A nanobody on the helices of ClpB

The surface we are looking at lies on ClpB, a protein from Gammaproteobacteria. It is made of two helical stretches and a neighbouring loop, with exposed leucines bordered by charged side chains.

Our target sequence, possibly a single domain, is: MAGPVVDLDVSDLEPPEPLLRTLAALKQLPEGHYLRMIHRMKPHLLYEHLPDLGFLADTREGRDGRCEVYLWREGDAAAAQAASQASAGLPPWRE

The starting nanobody is: EVQLVESGGGVVQPGGSLRLSCVASRILDPLNIMAWYRQTPGNQRDWLATILGKGAADYADSVKGRFTVSRDNAKNTVYLQMNSLRPEDTALYYCRDVPGNYWGQGTLVTVSS

Predicted complex (target, then binder):
Amino acid sequence: MAGPVVDLDVSDLEPPEPLLRTLAALKQLPEGHYLRMIHRMKPHLLYEHLPDLGFLADTREGRDGRCEVYLWREGDAAAAQAASQASAGLPPWRE
Amino acid sequence: EVQLVESGGGVVQPGGSLRLSCVASRILDPLNIMAWYRQTPGNQRDWLATILGKGAADYADSVKGRFTVSRDNAKNTVYLQMNSLRPEDTALYYCRDVPGNYWGQGTLVTVSS
Repeated sequence: MAGPVVDLDVSDLEPPEPLLRTLAALKQLPEGHYLRMIHRMKPHLLYEHLPDLGFLADTREGRDGRCEVYLWREGDAAAAQAASQASAGLPPWRE
Repeated sequence: EVQLVESGGGVVQPGGSLRLSCVASRILDPLNIMAWYRQTPGNQRDWLATILGKGAADYADSVKGRFTVSRDNAKNTVYLQMNSLRPEDTALYYCRDVPGNYWGQGTLVTVSS
């Protein structure tokens, strides 16, 4: 079963809206799906939240140079595999 | 519904310090996100700082290094410590419960000689 992507572009939003929008999207994220969040930077506060929410993340540099954050529920193997496949050609986010 | 009450505003000279408090009407959950804003007449509210339930925080560049947000969950209170105050920090300061979009009435800070 392929895990479809949920896309969220927060790169034009001011704090704390990127965090708020991402948390809302994670709450609604269906089984087998991953969130691809487009941001201007690695979302430091989101990462502090993730363990308490039961999500995992992988942050990549997108082809246009923007930050791409791939997020999925811990234990959701289908979502994890789909996210890994979608991000495989992208380098880790710089620094 | 959450009600928020800010306090601690006042008149202070440039270079001075103030500590603002924001008391919430009920216990905030550990995923609660609180924020501080300020507003001058005729302008939009400017975001200053965000704090998570467990204390991790982020700041606007204009106040980073001068302002510190903290919280005491046992007292349902969030604080904003403001140091090295400047005349441009004069504003009405608000706290916000970000997920619920609840705002306090604000507390006035005036920085003048």

Numbering runs sequentially along each chain, without an antibody scheme. Every structure and every effect on binding here is computed, not measured. Mutations are always in the nanobody, and each variant is built on and compared with the baseline, the best design so far.

We begin with L52Q+K54R+R96W. In CDR2, L52 rests on the target's L45 and H49 and K54 forms a salt bridge with its D52, while R96 in CDR3 pairs with its E17. The variant ranks far lower and has no reliable pose. Lost hydrophobic packing or charge pairing could be responsible, but we cannot separate the three mutations.

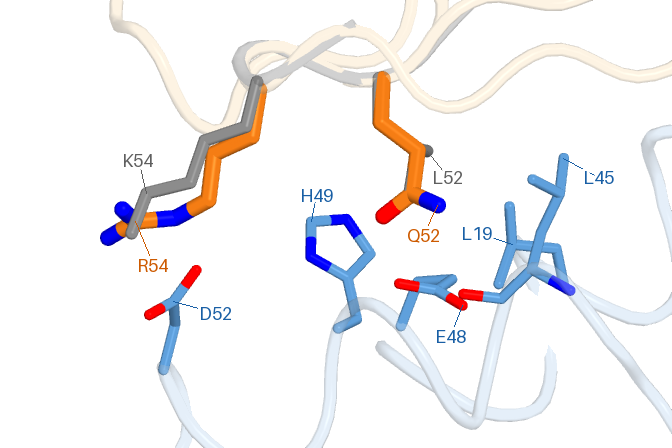
L52Q and K54R overlaid on the earlier pose near target L45, H49 and D52, with old side chains gray, new ones orange and target residues blue. Each close-up shows one of several predicted models, with close polar atoms joined by dashes; the discussion ignores those that don't recur across predictions.

Next comes L31W+I33L+A56G. In CDR1, L31 touches the target's H49 and L53 and I33 its L19, while A56 in CDR2 meets its E48. Predicted affinity is higher, and this becomes the baseline. W31 spans the target's L23, L26, K27, L53 and F55, L33 reaches L19 and L20, and G56 makes little contact. The R96 salt bridge disappears. Wider hydrophobic coverage probably helps, though the credit is shared for now.

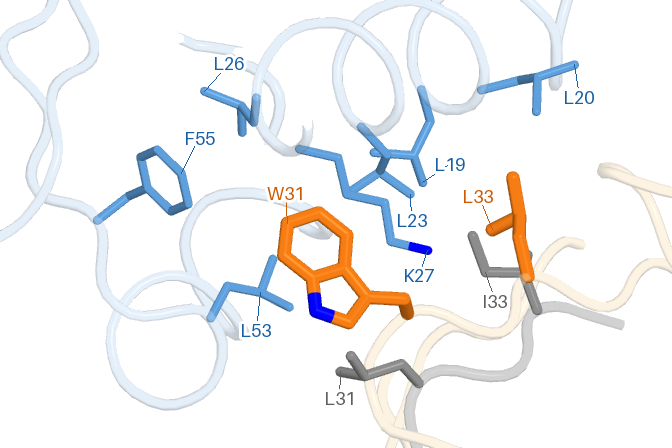
L31W and I33L with target L19, L20, L23, L26, K27, L53 and F55.

W31N replaces the tryptophan lying across those five target residues. By the model, it is much less likely to bind. Asparagine holds no lasting contact, although R96 regains the target's E17. A small amide presumably cannot cover this greasy patch as an indole ring does.

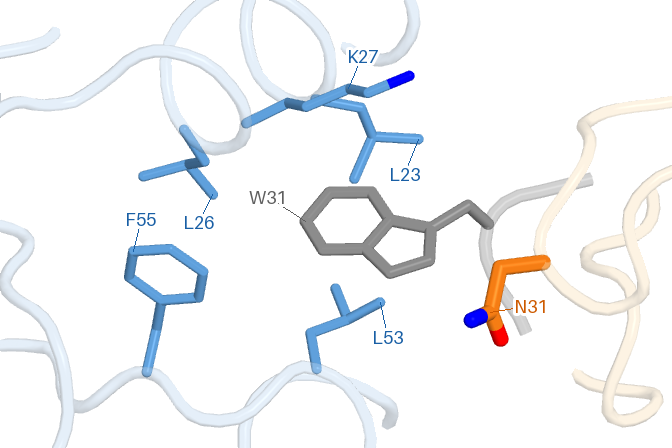
W31N beside target L23, L26, K27, L53 and F55.

A57W changes a CDR2 alanine that only grazes the target's L45. It ranks lower. Tryptophan still just brushes L45, so the added bulk seems to buy nothing, though the contacts do not explain the drop.

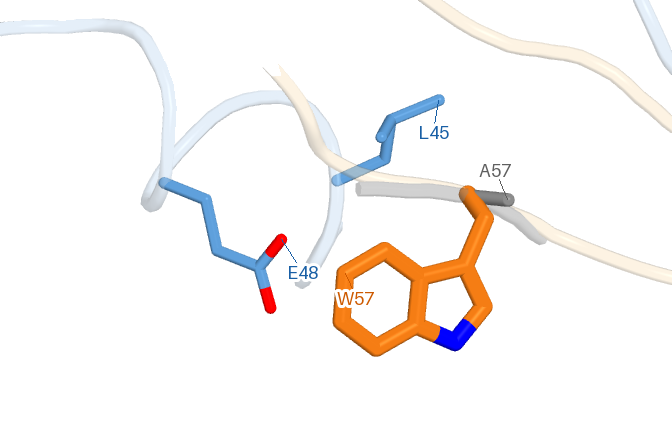
A57W near target L45 and E48.

Now take P30D+W31N+L33I, all in CDR1. P30 skims the target's L53, W31 covers the patch around L23 and F55, and L33 sits on L19 and L20. Predicted affinity is far lower, with no dependable pose. W31N was very costly alone and may suffice to explain this.

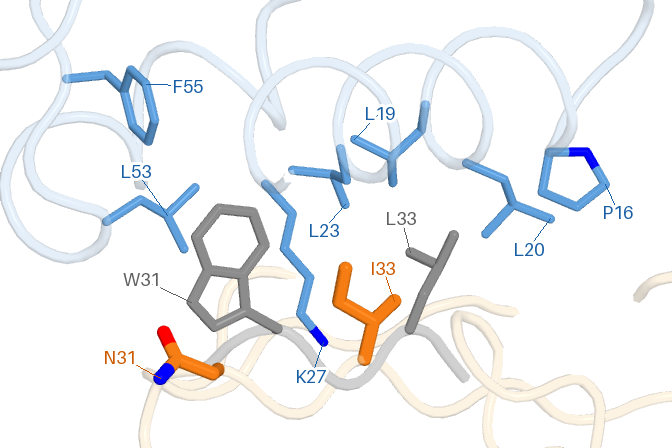
W31N and L33I with target L19, L20, L23, L53 and F55.

L33N alters just the leucine on the target's L19 and L20. This is expected to reduce affinity sharply, and no convincing pose emerges. Asparagine is close to leucine in size, so its polarity against two target leucines is the likely problem.

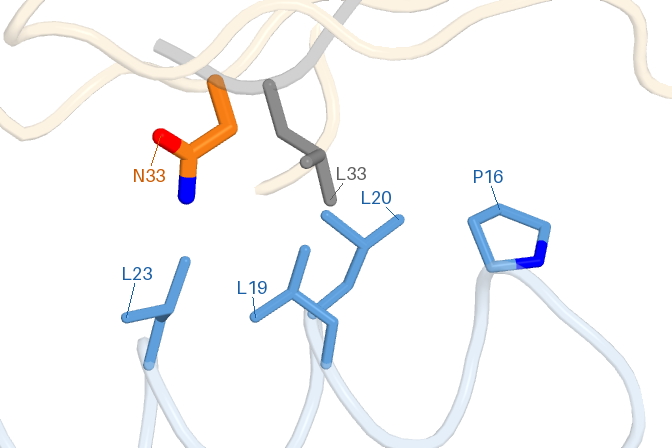
L33N near target P16, L19, L20 and L23.

With L52I we return to CDR2, where L52 now touches the target's L19, L23, L45 and H49 and makes a backbone hydrogen bond to H49. The ranking is essentially unchanged, so the baseline stays. Isoleucine keeps L23, L45 and H49, apparently enough packing to offset losing L19 and the bond.

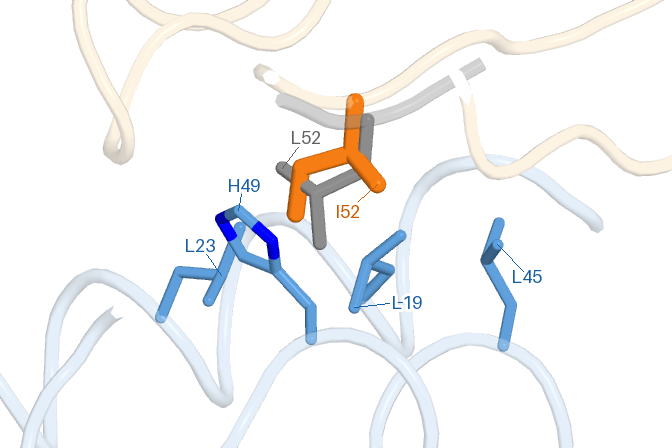
L52I among target L19, L23, L45 and H49.

A57T revisits the alanine at the fringe of the target's L45. It ranks far lower. Threonine hardly touches L45 either, leaving the contacts uninformative. Since tryptophan also fared poorly, the nanobody's own structure may prefer a small residue here.

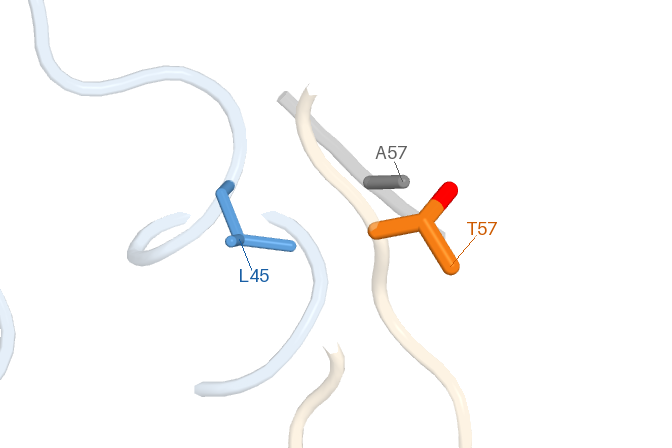
A57T next to target L45.

In L52Q+G56L+A57W, the leucine bridging the target's two helices changes along with two small residues that skim L45, and in G56's case E48. This variant is far less likely to bind, by the model, and its pose is uncertain. A57W already hurt alone; a polar residue at 52 or crowding at 56 may add to that.

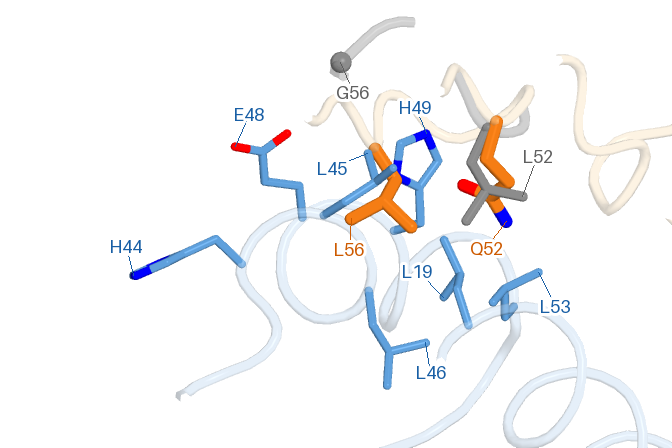
L52Q and G56L overlaid on the earlier pose near target L19, L45, E48 and H49.

R96I swaps a CDR3 arginine that now only brushes the target's P16 and E17. Predicted affinity is much lower. Isoleucine finds no stable contact, and the nanobody's V98 loses the target's P16. Perhaps arginine supports the shape of CDR3, or its charge complements E17 even without a steady salt bridge.

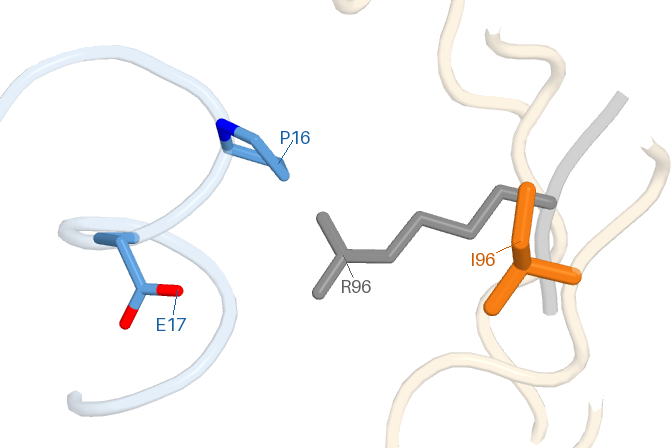
R96I near target P16 and E17.

L33Y puts an aromatic ring in place of the leucine on the target's L19 and L20. It ranks far below the baseline. Tyrosine touches L20 and L23 but gives up L19, while the nanobody's V98 and P99 lose the target's P16 and L20, respectively. The ring may be too bulky, pushing CDR3 away.

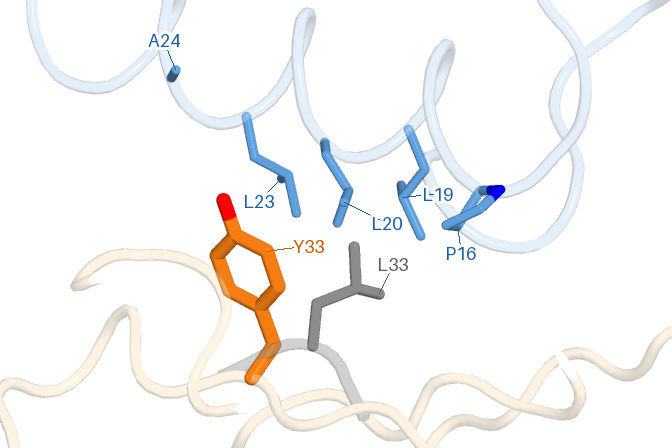
L33Y with target P16, L19, L20 and L23.

P30R replaces the CDR1 proline that skims the target's L53. The mutation is expected to enhance affinity, and we carry it forward. Arginine lies against the target's D52 and L53 and hydrogen-bonds to the D52 backbone, while the nanobody's L33 gains L23. Either the new contacts or relief from proline's backbone constraint could explain the gain.

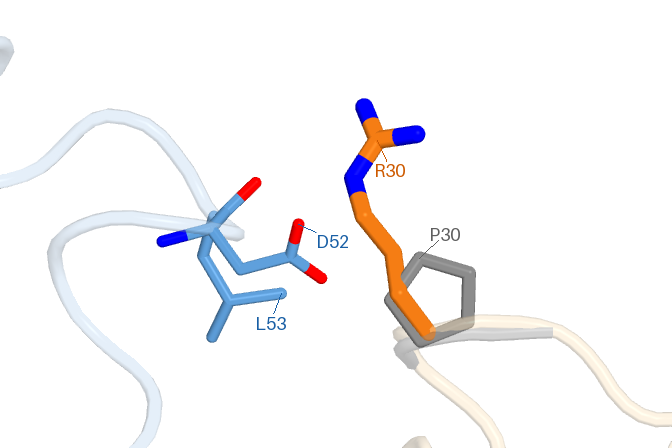
P30R beside target D52 and L53.

G56A restores the original alanine where glycine lightly touches the target's L45, E48 and H49. Predicted affinity is lower. Alanine packs against L45, but the nanobody's D58 loses that contact, and its L52 and G55 lose backbone hydrogen bonds to H49, although R30 gains one. Glycine probably lets CDR2 settle more comfortably against the helix.

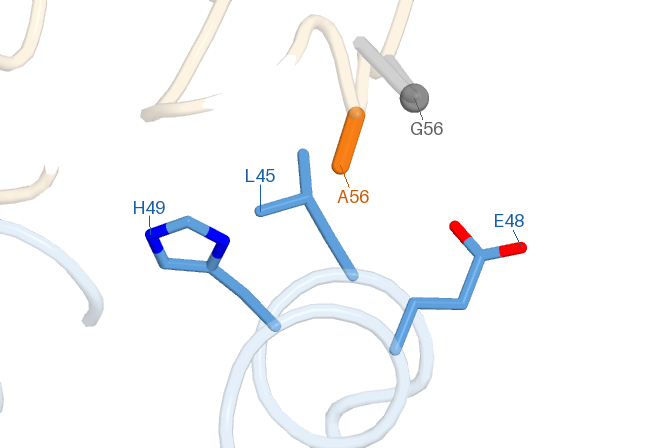
G56A near target L45, E48 and H49.

L52M changes the leucine contacting the target's L19, L23, L45 and H49. It ranks about level, and we keep leucine. Methionine retains all four partners and adds L46, but the nanobody's D58 loses L45. As with isoleucine, this suggests the site accepts several aliphatic shapes.

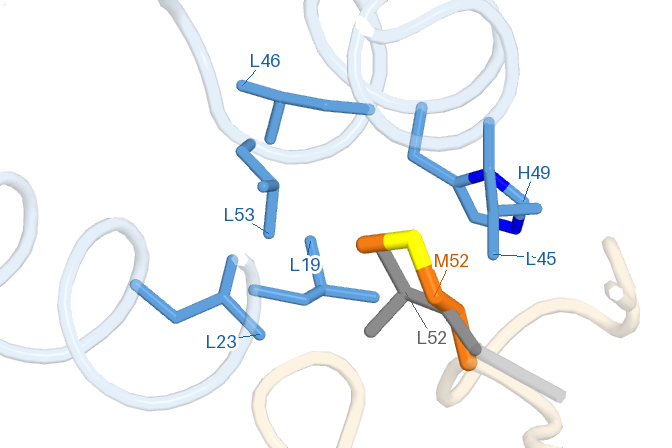
L52M among target L19, L23, L45, L46 and H49.

P99S removes a CDR3 proline resting on the target's L20. By the model, binding is about as likely as before, and the baseline stands. Serine scarcely reaches L20, so this contact seems to contribute little.

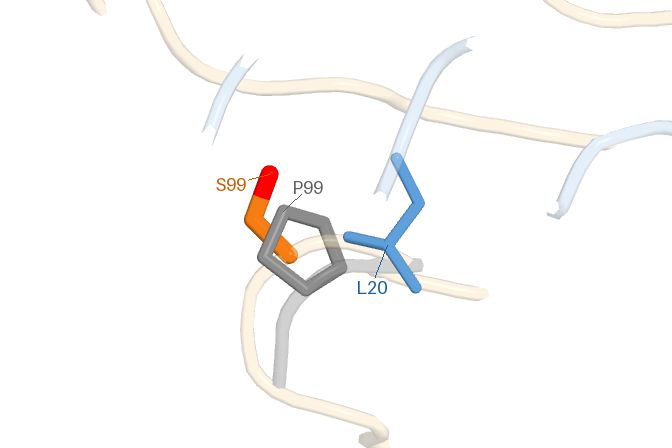
P99S next to target L20.

K54N changes the CDR2 lysine, which by now has no salt bridge and only grazes the target's H49. It ranks higher and becomes the baseline. Asparagine packs against H49, and the nanobody's R30 gains a backbone hydrogen bond to that histidine, while its L52 loses one and lets go of L23. A shorter, neutral side chain plausibly fits better here.

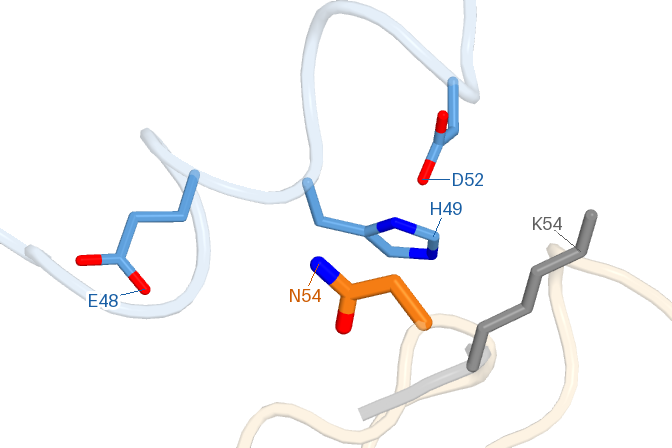
K54N with target E48, H49 and D52.

R30S shortens the arginine that touches the target's L53 and hydrogen-bonds to H49 and D52. Predicted affinity hardly moves, so arginine stays. Serine keeps only the backbone bond to H49. This suggests that, on this baseline, the backbone at 30 matters more than the long side chain.

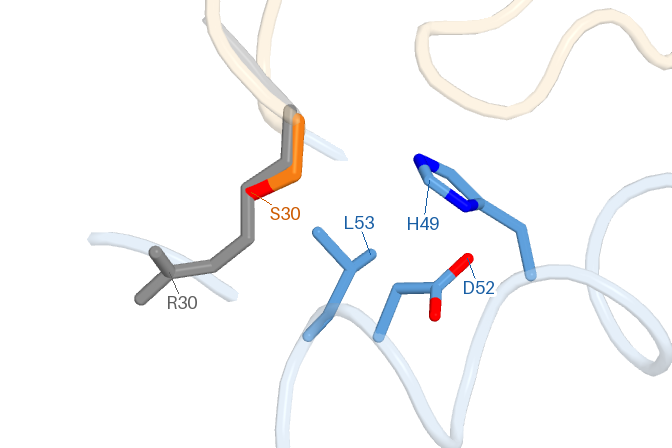
R30S near target H49, D52 and L53.

Consider T50L+L52I+A57V, all in CDR2. T50 touches the target's P16, L52 its L19, L45 and H49, and A57 just reaches L45. Together they are expected to reduce affinity greatly. Yet the contacts persist, L50 adds L19, and R96 regains the target's E17. L52I was neutral earlier, so suspicion falls on valine, branched like the costly threonine at 57, though T50L is untested alone.

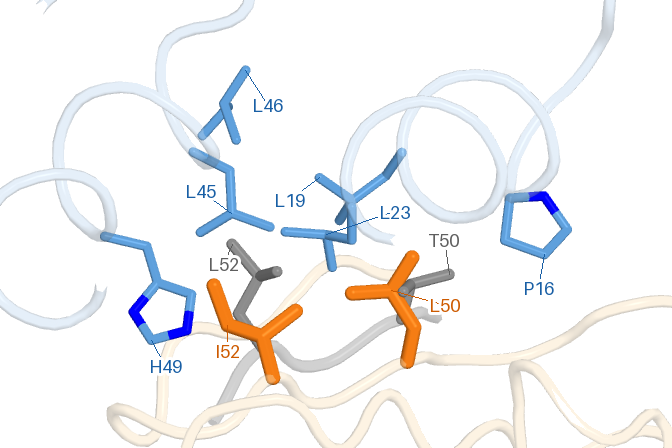
T50L and L52I with target P16, L19, L45 and H49.

L33S shrinks the leucine that now covers the target's L19, L20 and L23. The variant ranks much lower. Serine only brushes L23, and the nanobody's T50, V98 and P99 lose their hold on P16 or L20, despite the return of the R96 salt bridge. With asparagine and tyrosine also costly, this spot appears to need a medium-sized hydrophobe.

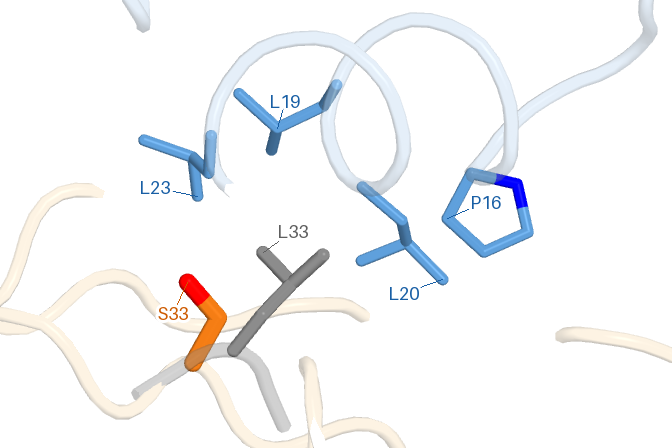
L33S near target P16, L19, L20 and L23.

The best design overall is therefore P30R+L31W+I33L+K54N+A56G. It ranks far higher than the start and has a confidently predicted interface.

Its sequence is: EVQLVESGGGVVQPGGSLRLSCVASRILDRWNLMAWYRQTPGNQRDWLATILGNGGADYADSVKGRFTVSRDNAKNTVYLQMNSLRPEDTALYYCRDVPGNYWGQGTLVTVSS

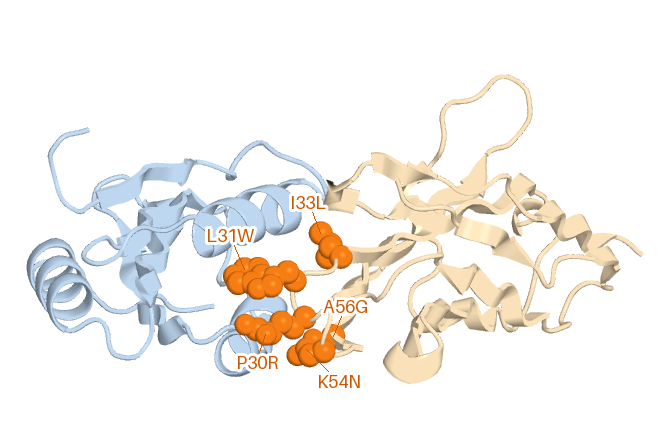
The final complex, with the target pale blue, the nanobody pale orange and side chains that differ from the start as orange spheres.

So what does this target want? The predictions favor hydrophobic coverage of its exposed leucines: a large aromatic at nanobody position 31 over the target's L23, L26, L53 and F55, leucine at 33 on L19, L20 and L23, and leucine, isoleucine or methionine at 52 against L45 and H49. Around that core, they favor arginine or serine at 30, asparagine at 54, glycine at 56, alanine at 57 and arginine at 96, while 99 tolerates serine.

They argue against small polar residues at 31 or 33, tyrosine at 33, larger side chains at 56 or 57, and isoleucine at 96. And the salt bridge to the target's E17, which returns in several much lower-ranked variants, appears to be no substitute for a well-fitted hydrophobic core.